# Mutations in a minibinder against a PadR family regulator

The target was a DNA-binding PadR family transcriptional regulator from Bacillota.

Target sequence: MATDISKDLIRGHTDTIVLNILAQGDSYGYQIAKTVRMLSQNQYEINEATLYTIFRRLTKADAIESYWGDESQGSRRKYYHITNAGQTMLTDAQAAWDFAKVVIDELVTGQVPNPSGKPNVKVAGDEEI

Starting binder: NALEWFINVVRNLIELFIEEARRVGPSGLEEAVKEFFETLEDILEDYEYRLRQELAEEAEAAQ

Folding the sequences together gives this model.
């Protein structure tokens, strides 16, 4: 089994991942790709072509903007900055993910947490289902 | 190395462009082409930066 996370499982979340990185400080493509690899503990390495398409999508949505910086040895790099609209998008996406991860986990595993204030609830198939 | 990175990224960008062109159809093709080349320019600048760093490291190691 490969150690990489399934691309299907991470698809749909890469915009949120990029926004979250930029919320910690302005950055550029190469550094963002390294940060994704580091945060995933080497379980996910984002395709950089995909990363550049994410930048363009987020720019069109006014969630990020770009500027040039760091002229060094005759070259410069494009930095990205999260906007106020991007921060709102990130906050909303994180809240949606917090809710969705619980629901998805319950559906995938068949586990239902014990409801607050309701003892003796079991749904794992050993008893009362 | 930088060159292998560049070749791989460009190949992947071409695949993404083909998918996008199919999705948007003839009426969106001009914009898709514009987006492709603007993205390629960003990749070229990133490639130049990576290559300059790689060559500097190689020159230092050879001393």
């Amino acid at each position: 089994m490969a150690t990489d996370i399934s691309k299907d499982l991470i698809r749909g979340h890469t915009d949120t991942i990029v926004l979250n990185i930029l919320a910690q400080g302005d950055s550029y493509g190469y550094q963002i790709a390294k940060t994704v690899r580091m945060l995933s503990q080497n379980q996910y390495e984002i395709n950089e072509a995909t990363l550049y398409t994410i930048f363009r999508r987020l720019t069109k949505a006014d969630a990020i903007e770009s500027y040039w910086g760091d002229e060094s040895q005759g070259s410069r790099r494009k930095y990205y900055h999260i906007t106020n609209a991007g921060q709102t998008m990130l906050t909303d996406a994180q809240a949606a993910w917090d809710f969705a991860k619980v629901v998805i986990d319950e559906l995938v595993t068949g586990q239902v947490p014990n409801p607050s204030g309701k003892p003796n609830v079991k749904v794992a198939g050993d008893e009362e289902i | 190395n930088a060159l292998e990175w560049f070749i791989n990224v460009v190949r992947n960008l071409i695949e993404l462009f083909i998918e996008e062109a199919r999705r948007v159809g003839p009426s969106g093709l001009e914009e898709a082409v514009k987006e492709f080349f603007e993205t390629l320019e960003d990749i070229l600048e990133d490639y130049e930066y990576r290559l300059r760093q790689e060559l500097a490291e190689e020159a230092e190691a050879a001393q």

All structures and binding effects described here were predicted by computation, not measured.

## Round 1: E45R

The E45R mutation largely spared predicted affinity, so the starting binder remained the template, the best design so far. In the binder's second helix, arginine rested against target W68 just as glutamate had. It also brought a positive charge near target K78, apparently at little cost.

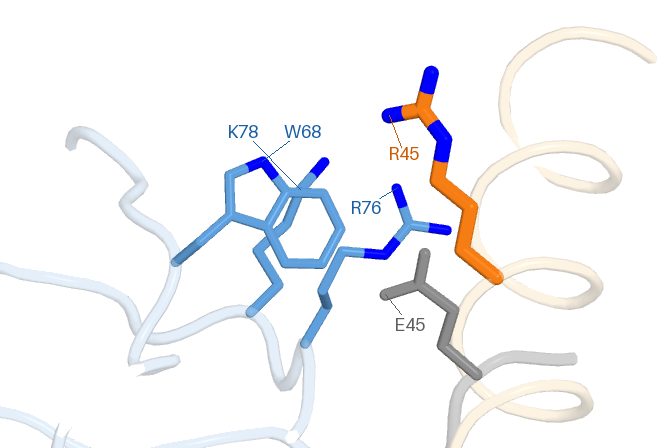
E45R near target W68, R76 and K78, with the old side chain gray, the new one orange and target residues blue. These views use one predicted model apiece and draw its polar contacts as dashes; the text counts only contacts that most of the models share.

## Round 2: I43L

The predicted effect of I43L was weaker binding. Both isomers leaned from the second helix onto target Y52, so the contacts alone did not explain the loss. Isoleucine, which branches closer to the backbone, may have fitted the ring better.

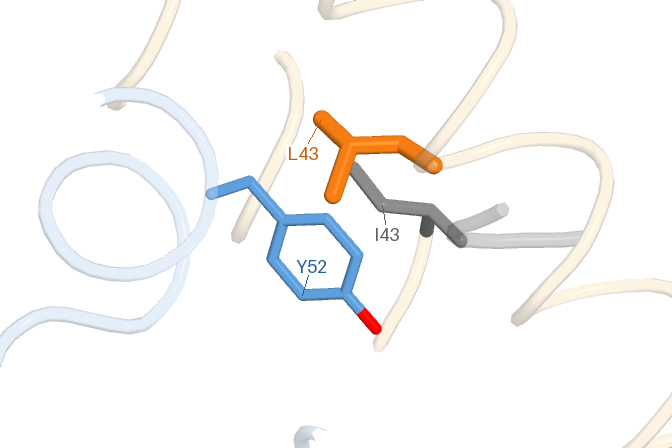
I43L beside target Y52.

## Round 3: I43K

Following I43K, predicted binding was greatly reduced. The binder could no longer be placed reliably on the target. Lysine presumably put a charge where target Y52 had met a hydrophobic side chain, and shielding a charge from water is costly.

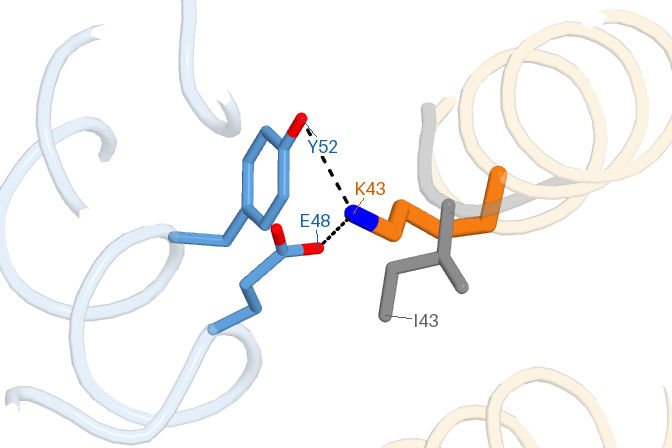
I43K with target E48 and Y52.

## Round 4: L16K

With L16K, modelled binding worsened sharply. Leucine in the first helix had covered target A49 and T50, whereas the lysine variant gave no dependable binding arrangement. These small residues offered methyl groups but no countercharge, which probably made them poor partners for lysine.

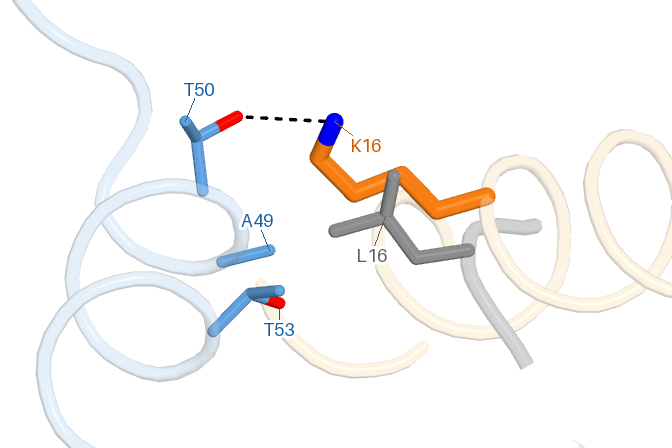
L16K with target A49, T50 and T53.

## Round 5: Y49V

After Y49V, the binder was expected to bind about as before. Tyrosine in the second helix had lain against target loop residue R77, while valine touched target W68 instead. Binder V9 also reached target Y52, and binder D42 formed a salt bridge with target R56, possibly offsetting the lost contact.

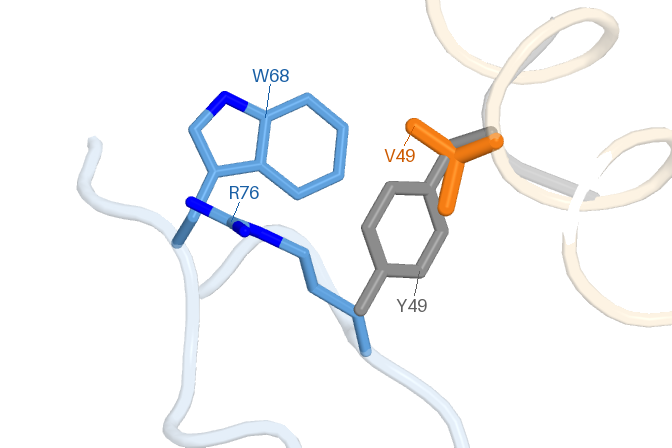
Y49V near target W68 and R76, with the old binder superimposed on the new pose.

## Round 6: N12R

In silico, the N12R variant's affinity fell far below the template's. Asparagine in the first helix had nestled against target N47 and hydrogen-bonded to it. With arginine, no reliable complex emerged, suggesting that a long, charged side chain could not replace this close polar pairing.

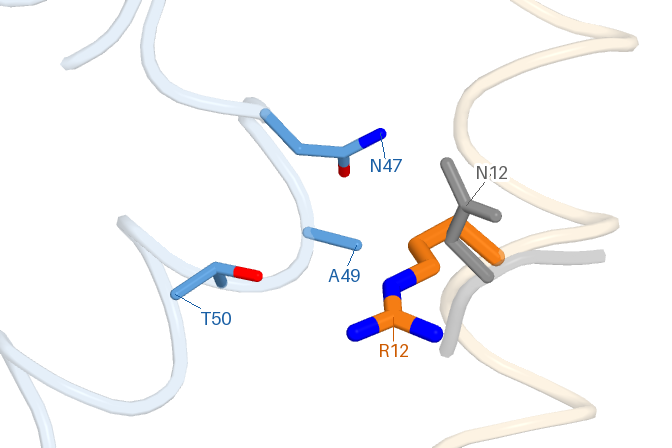
N12R with target N47, A49 and T50.

## Round 7: L13I

The L13I mutation compromised predicted affinity. This first-helix position touched target A49 before and after, leaving no obvious cause. Branching at the beta carbon may have suited the local packing or the helix less well.

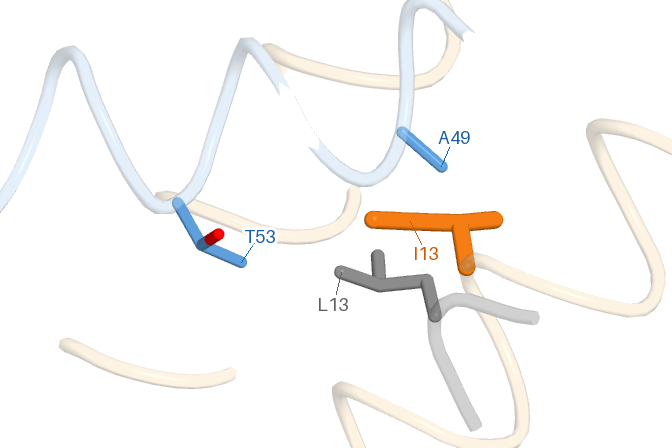
L13I beside target A49 and T53.

## Round 8: R50S

The computed effect of R50S was binding neither stronger nor weaker, and the template kept R50. This second-helix arginine had rested on target Y30 and formed a salt bridge with target E48. Serine made no lasting contact, but a new salt bridge between binder D42 and target R56 may have compensated.

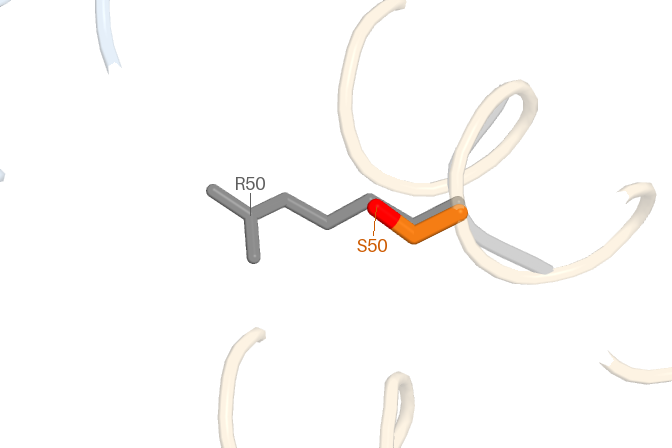
R50S with the old binder superimposed on the new pose and no target residue near enough to draw.

## Round 9: E31W

Following E31W, computed binding was reduced. Both side chains only grazed target K60 from the second helix, so the contacts offered little explanation. Removing a negative charge near that lysine may have weakened a longer-range attraction.

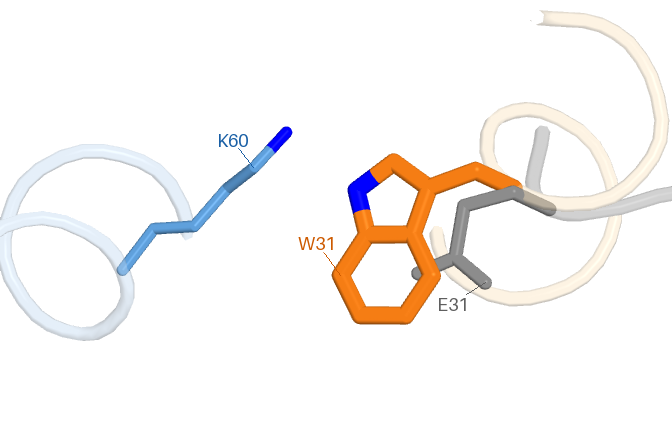
E31W near target K60.

## Round 10: L13V

With L13V, predicted binding worsened. Valine still touched target A49, and new contacts joined binder V9 to target Y52 and binder E45 to target R76. The loss despite these additions suggested, as L13I had, that a beta-branched residue was a poor substitute for leucine here.

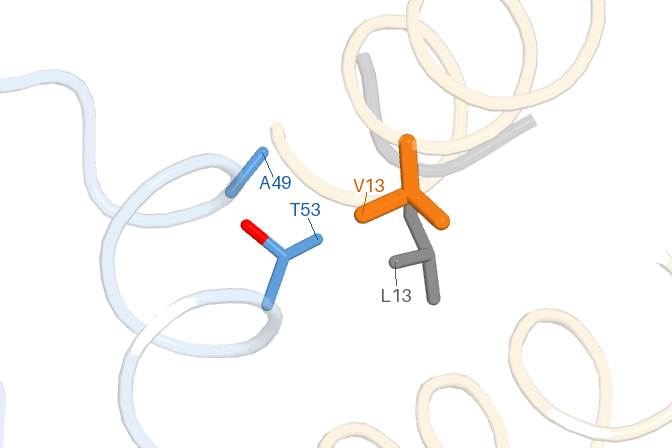
L13V beside target A49 and T53.

## Round 11: L16I

After L16I, the binder was predicted to bind much more tightly, and this variant became the template. Isoleucine kept leucine's contacts with target A49 and T50 and added target T53. Moving one methyl group apparently let the side chain fit across neighboring turns of the target helix. The same substitution had been unfavorable at binder position 13, so its value depended on the site.

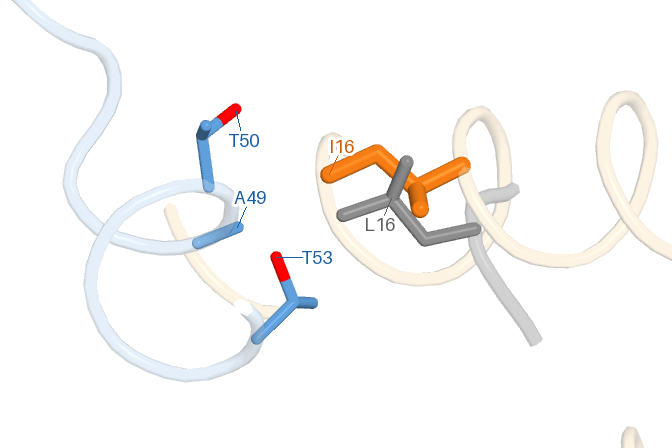
L16I with target A49, T50 and T53.

## Round 12: I16V

In silico, the I16V variant's affinity declined steeply relative to the new template. Valine, one carbon smaller, retained only target T50, and the binder shifted. Binder E31 and E35 lost their salt bridges to target K60, and binder D42 left target Y52. New contacts from binder L13, E19 and R23 to target A49, K7 and R11, respectively, did not make up the difference. Isoleucine's extra reach probably helped hold the binder in position.

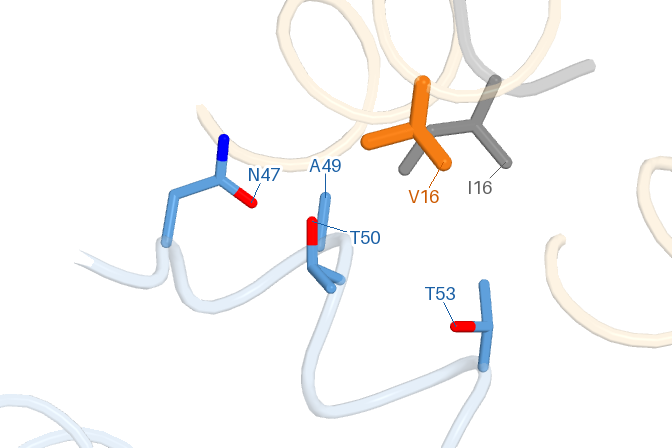
I16V with target N47, A49, T50 and T53.

## Round 13: W5K

The W5K mutation boosted predicted affinity and joined L16I in the template. Tryptophan in the first helix had pressed against target E48 and hydrogen-bonded to it, whereas lysine merely brushed target Y30. However, target E48 gained a contact with binder V9 and a hydrogen bond with binder Y47, while binder L13 settled onto target A49. Removing the bulky ring may have let these residues seat more closely.

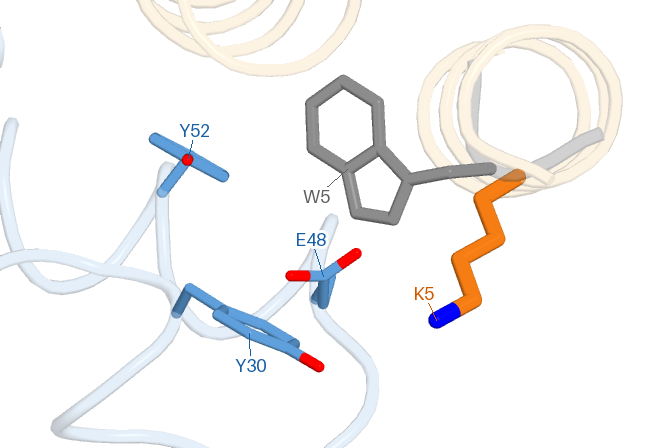
W5K with target Y30, E48 and Y52.

## Round 14: R50T

The predicted effect of R50T was much weaker binding. Arginine had touched target Y30 and paired with target E48, despite the nearby positive charge of target R77. Threonine exchanged those contacts for a hydrogen bond to target R77. Binder K5 gained a hydrogen bond to target Y30, but binder I16 and E35 lost their packing against target T53 and K60, respectively. Since R50S had been tolerated in the starting binder, reliance on arginine may have depended on the template or on the replacement.

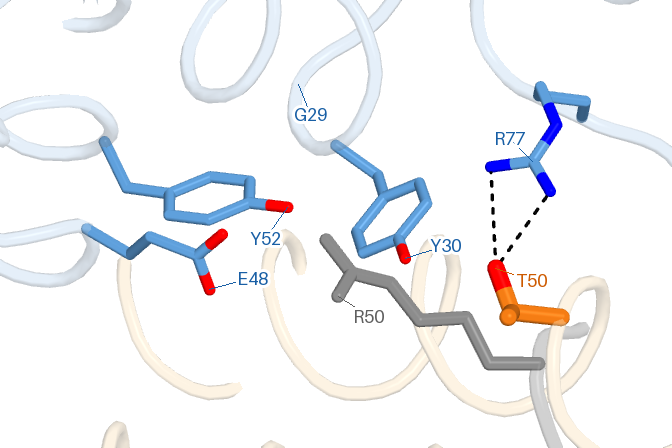
R50T with target G29, Y30, E48, Y52 and R77.

## Round 15: R50H

Following R50H, modelled binding was greatly reduced. Histidine stayed against target Y30, now joined by binder K5, and hydrogen-bonded to target R77, but the salt bridge to target E48 disappeared. Binder I16 and T39 also came away from target T53, and binder E35 lost its packing against target K60. In this template, arginine's salt bridge may have steadied distant parts of the interface.

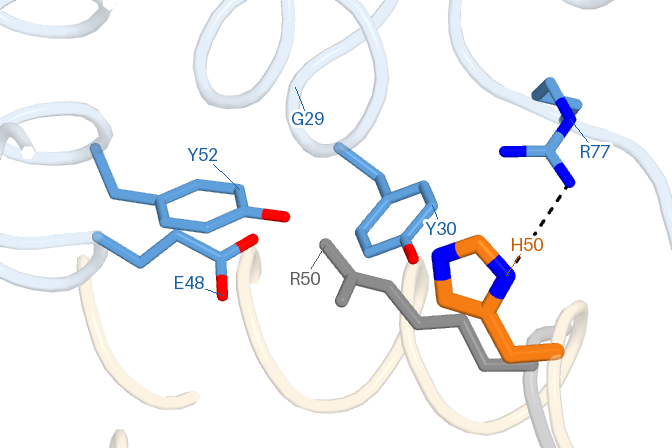
R50H with target G29, Y30, E48, Y52 and R77.

## Round 16: T39Q

With T39Q, predicted binding worsened. Threonine in the second helix had touched target Y52, T53 and R56. Glutamine kept only the latter two, and binder E38 lost its salt bridge to target R56. The longer side chain probably fitted this space less neatly.

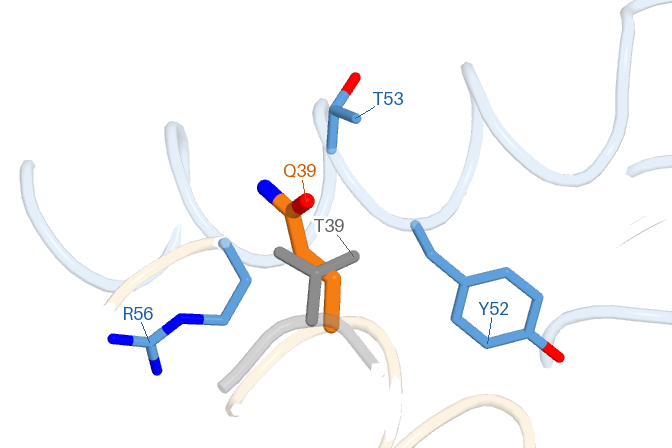
T39Q with target Y52, T53 and R56.

## Round 17: L13F

After L13F, the binder was predicted to bind more loosely. Phenylalanine met target T53 in place of A49, while binder V9 gained target Y52 and binder D42 paired with target R56. Together with L13I and L13V, this suggested that the position called for leucine's shape as well as its hydrophobicity.

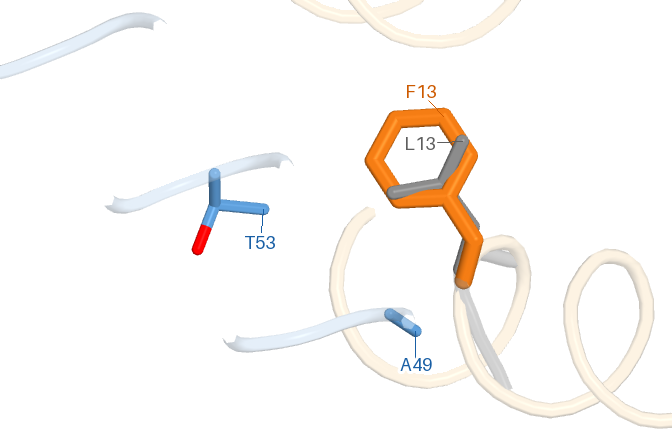
L13F beside target A49 and T53.

## Round 18: T39M

In silico, the T39M variant's affinity declined relative to the template. Methionine retained all three of threonine's partners, and binder D42 gained packing against target K78. However, binder E45 lost its salt bridge to that lysine, and binder E38 and D46 lost packing against target R56 and Y52, respectively. As with glutamine, extra length seemed to disturb neighboring contacts.

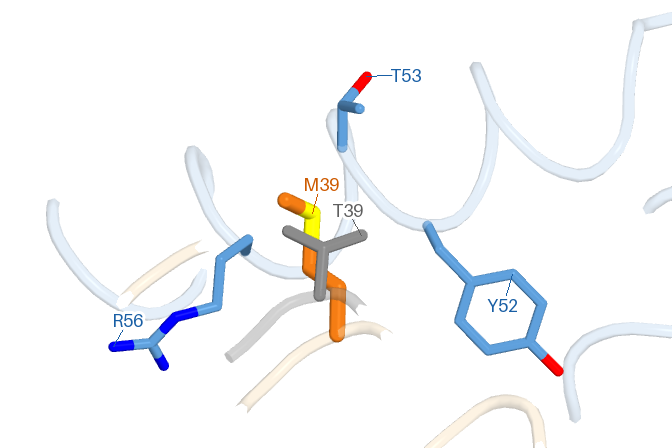
T39M with target Y52, T53 and R56.

## Round 19: D46E

The D46E mutation boosted predicted affinity and entered the template. In the second helix, glutamate preserved aspartate's packing against target Y52 and its salt bridge to target R77, but gave up the hydrogen bond to that tyrosine. Binder Y47 gained packing against target E48. The extra methylene may have maintained the charge pair while letting its neighbor settle.

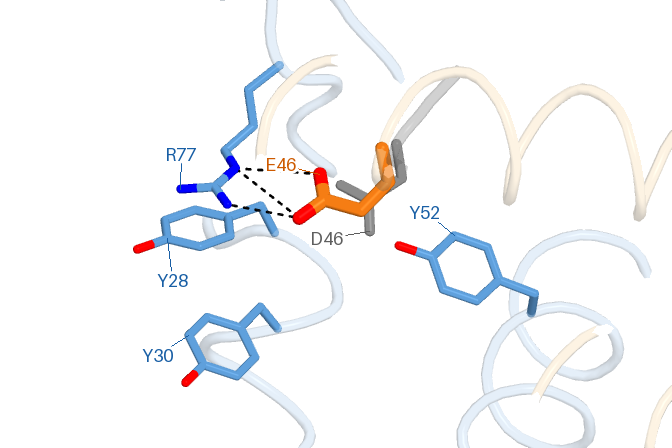
D46E with target Y28, Y30, Y52 and R77.

## W5K/L16I/D46E and the target's preferences

The best design overall carried W5K/L16I/D46E. It was predicted to bind far better than the starting binder, with a confidently modelled interface.

Final binder: NALEKFINVVRNLIEIFIEEARRVGPSGLEEAVKEFFETLEDILEEYEYRLRQELAEEAEAAQ

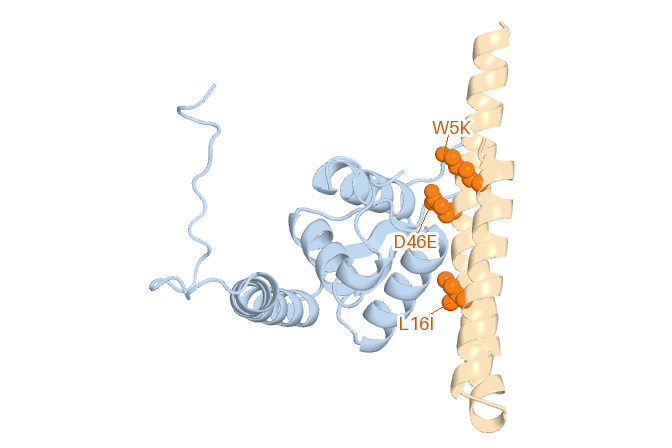
The whole final complex, with the target pale blue, the binder pale orange and the W5K/L16I/D46E side chains as orange spheres.

The predictions favored closely fitted side chains against target A49, Y52 and T53: leucine at binder position 13, isoleucine at 16 and 43, and compact threonine at 39. Nearby, they favored asparagine at binder position 12, facing target N47, and lysine over tryptophan at 5.

Around this center, acidic binder residues met basic target residues: E31, E35 and E38 faced the target's R56 and K60 patch, and binder D42 and E45 faced target K78. Glutamate was preferred to aspartate at binder position 46, opposite target R77. Binder R50, paired with target E48, was best retained once W5K/L16I was present. Binder positions 45 and 49 each tolerated the one replacement tried.

The predictions argued against positive charges at binder positions 12, 16 and 43, longer side chains at 39, valine at 16, tryptophan at 31, and beta-branched or aromatic residues at 13. Even between leucine and isoleucine, the favored choice differed from site to site.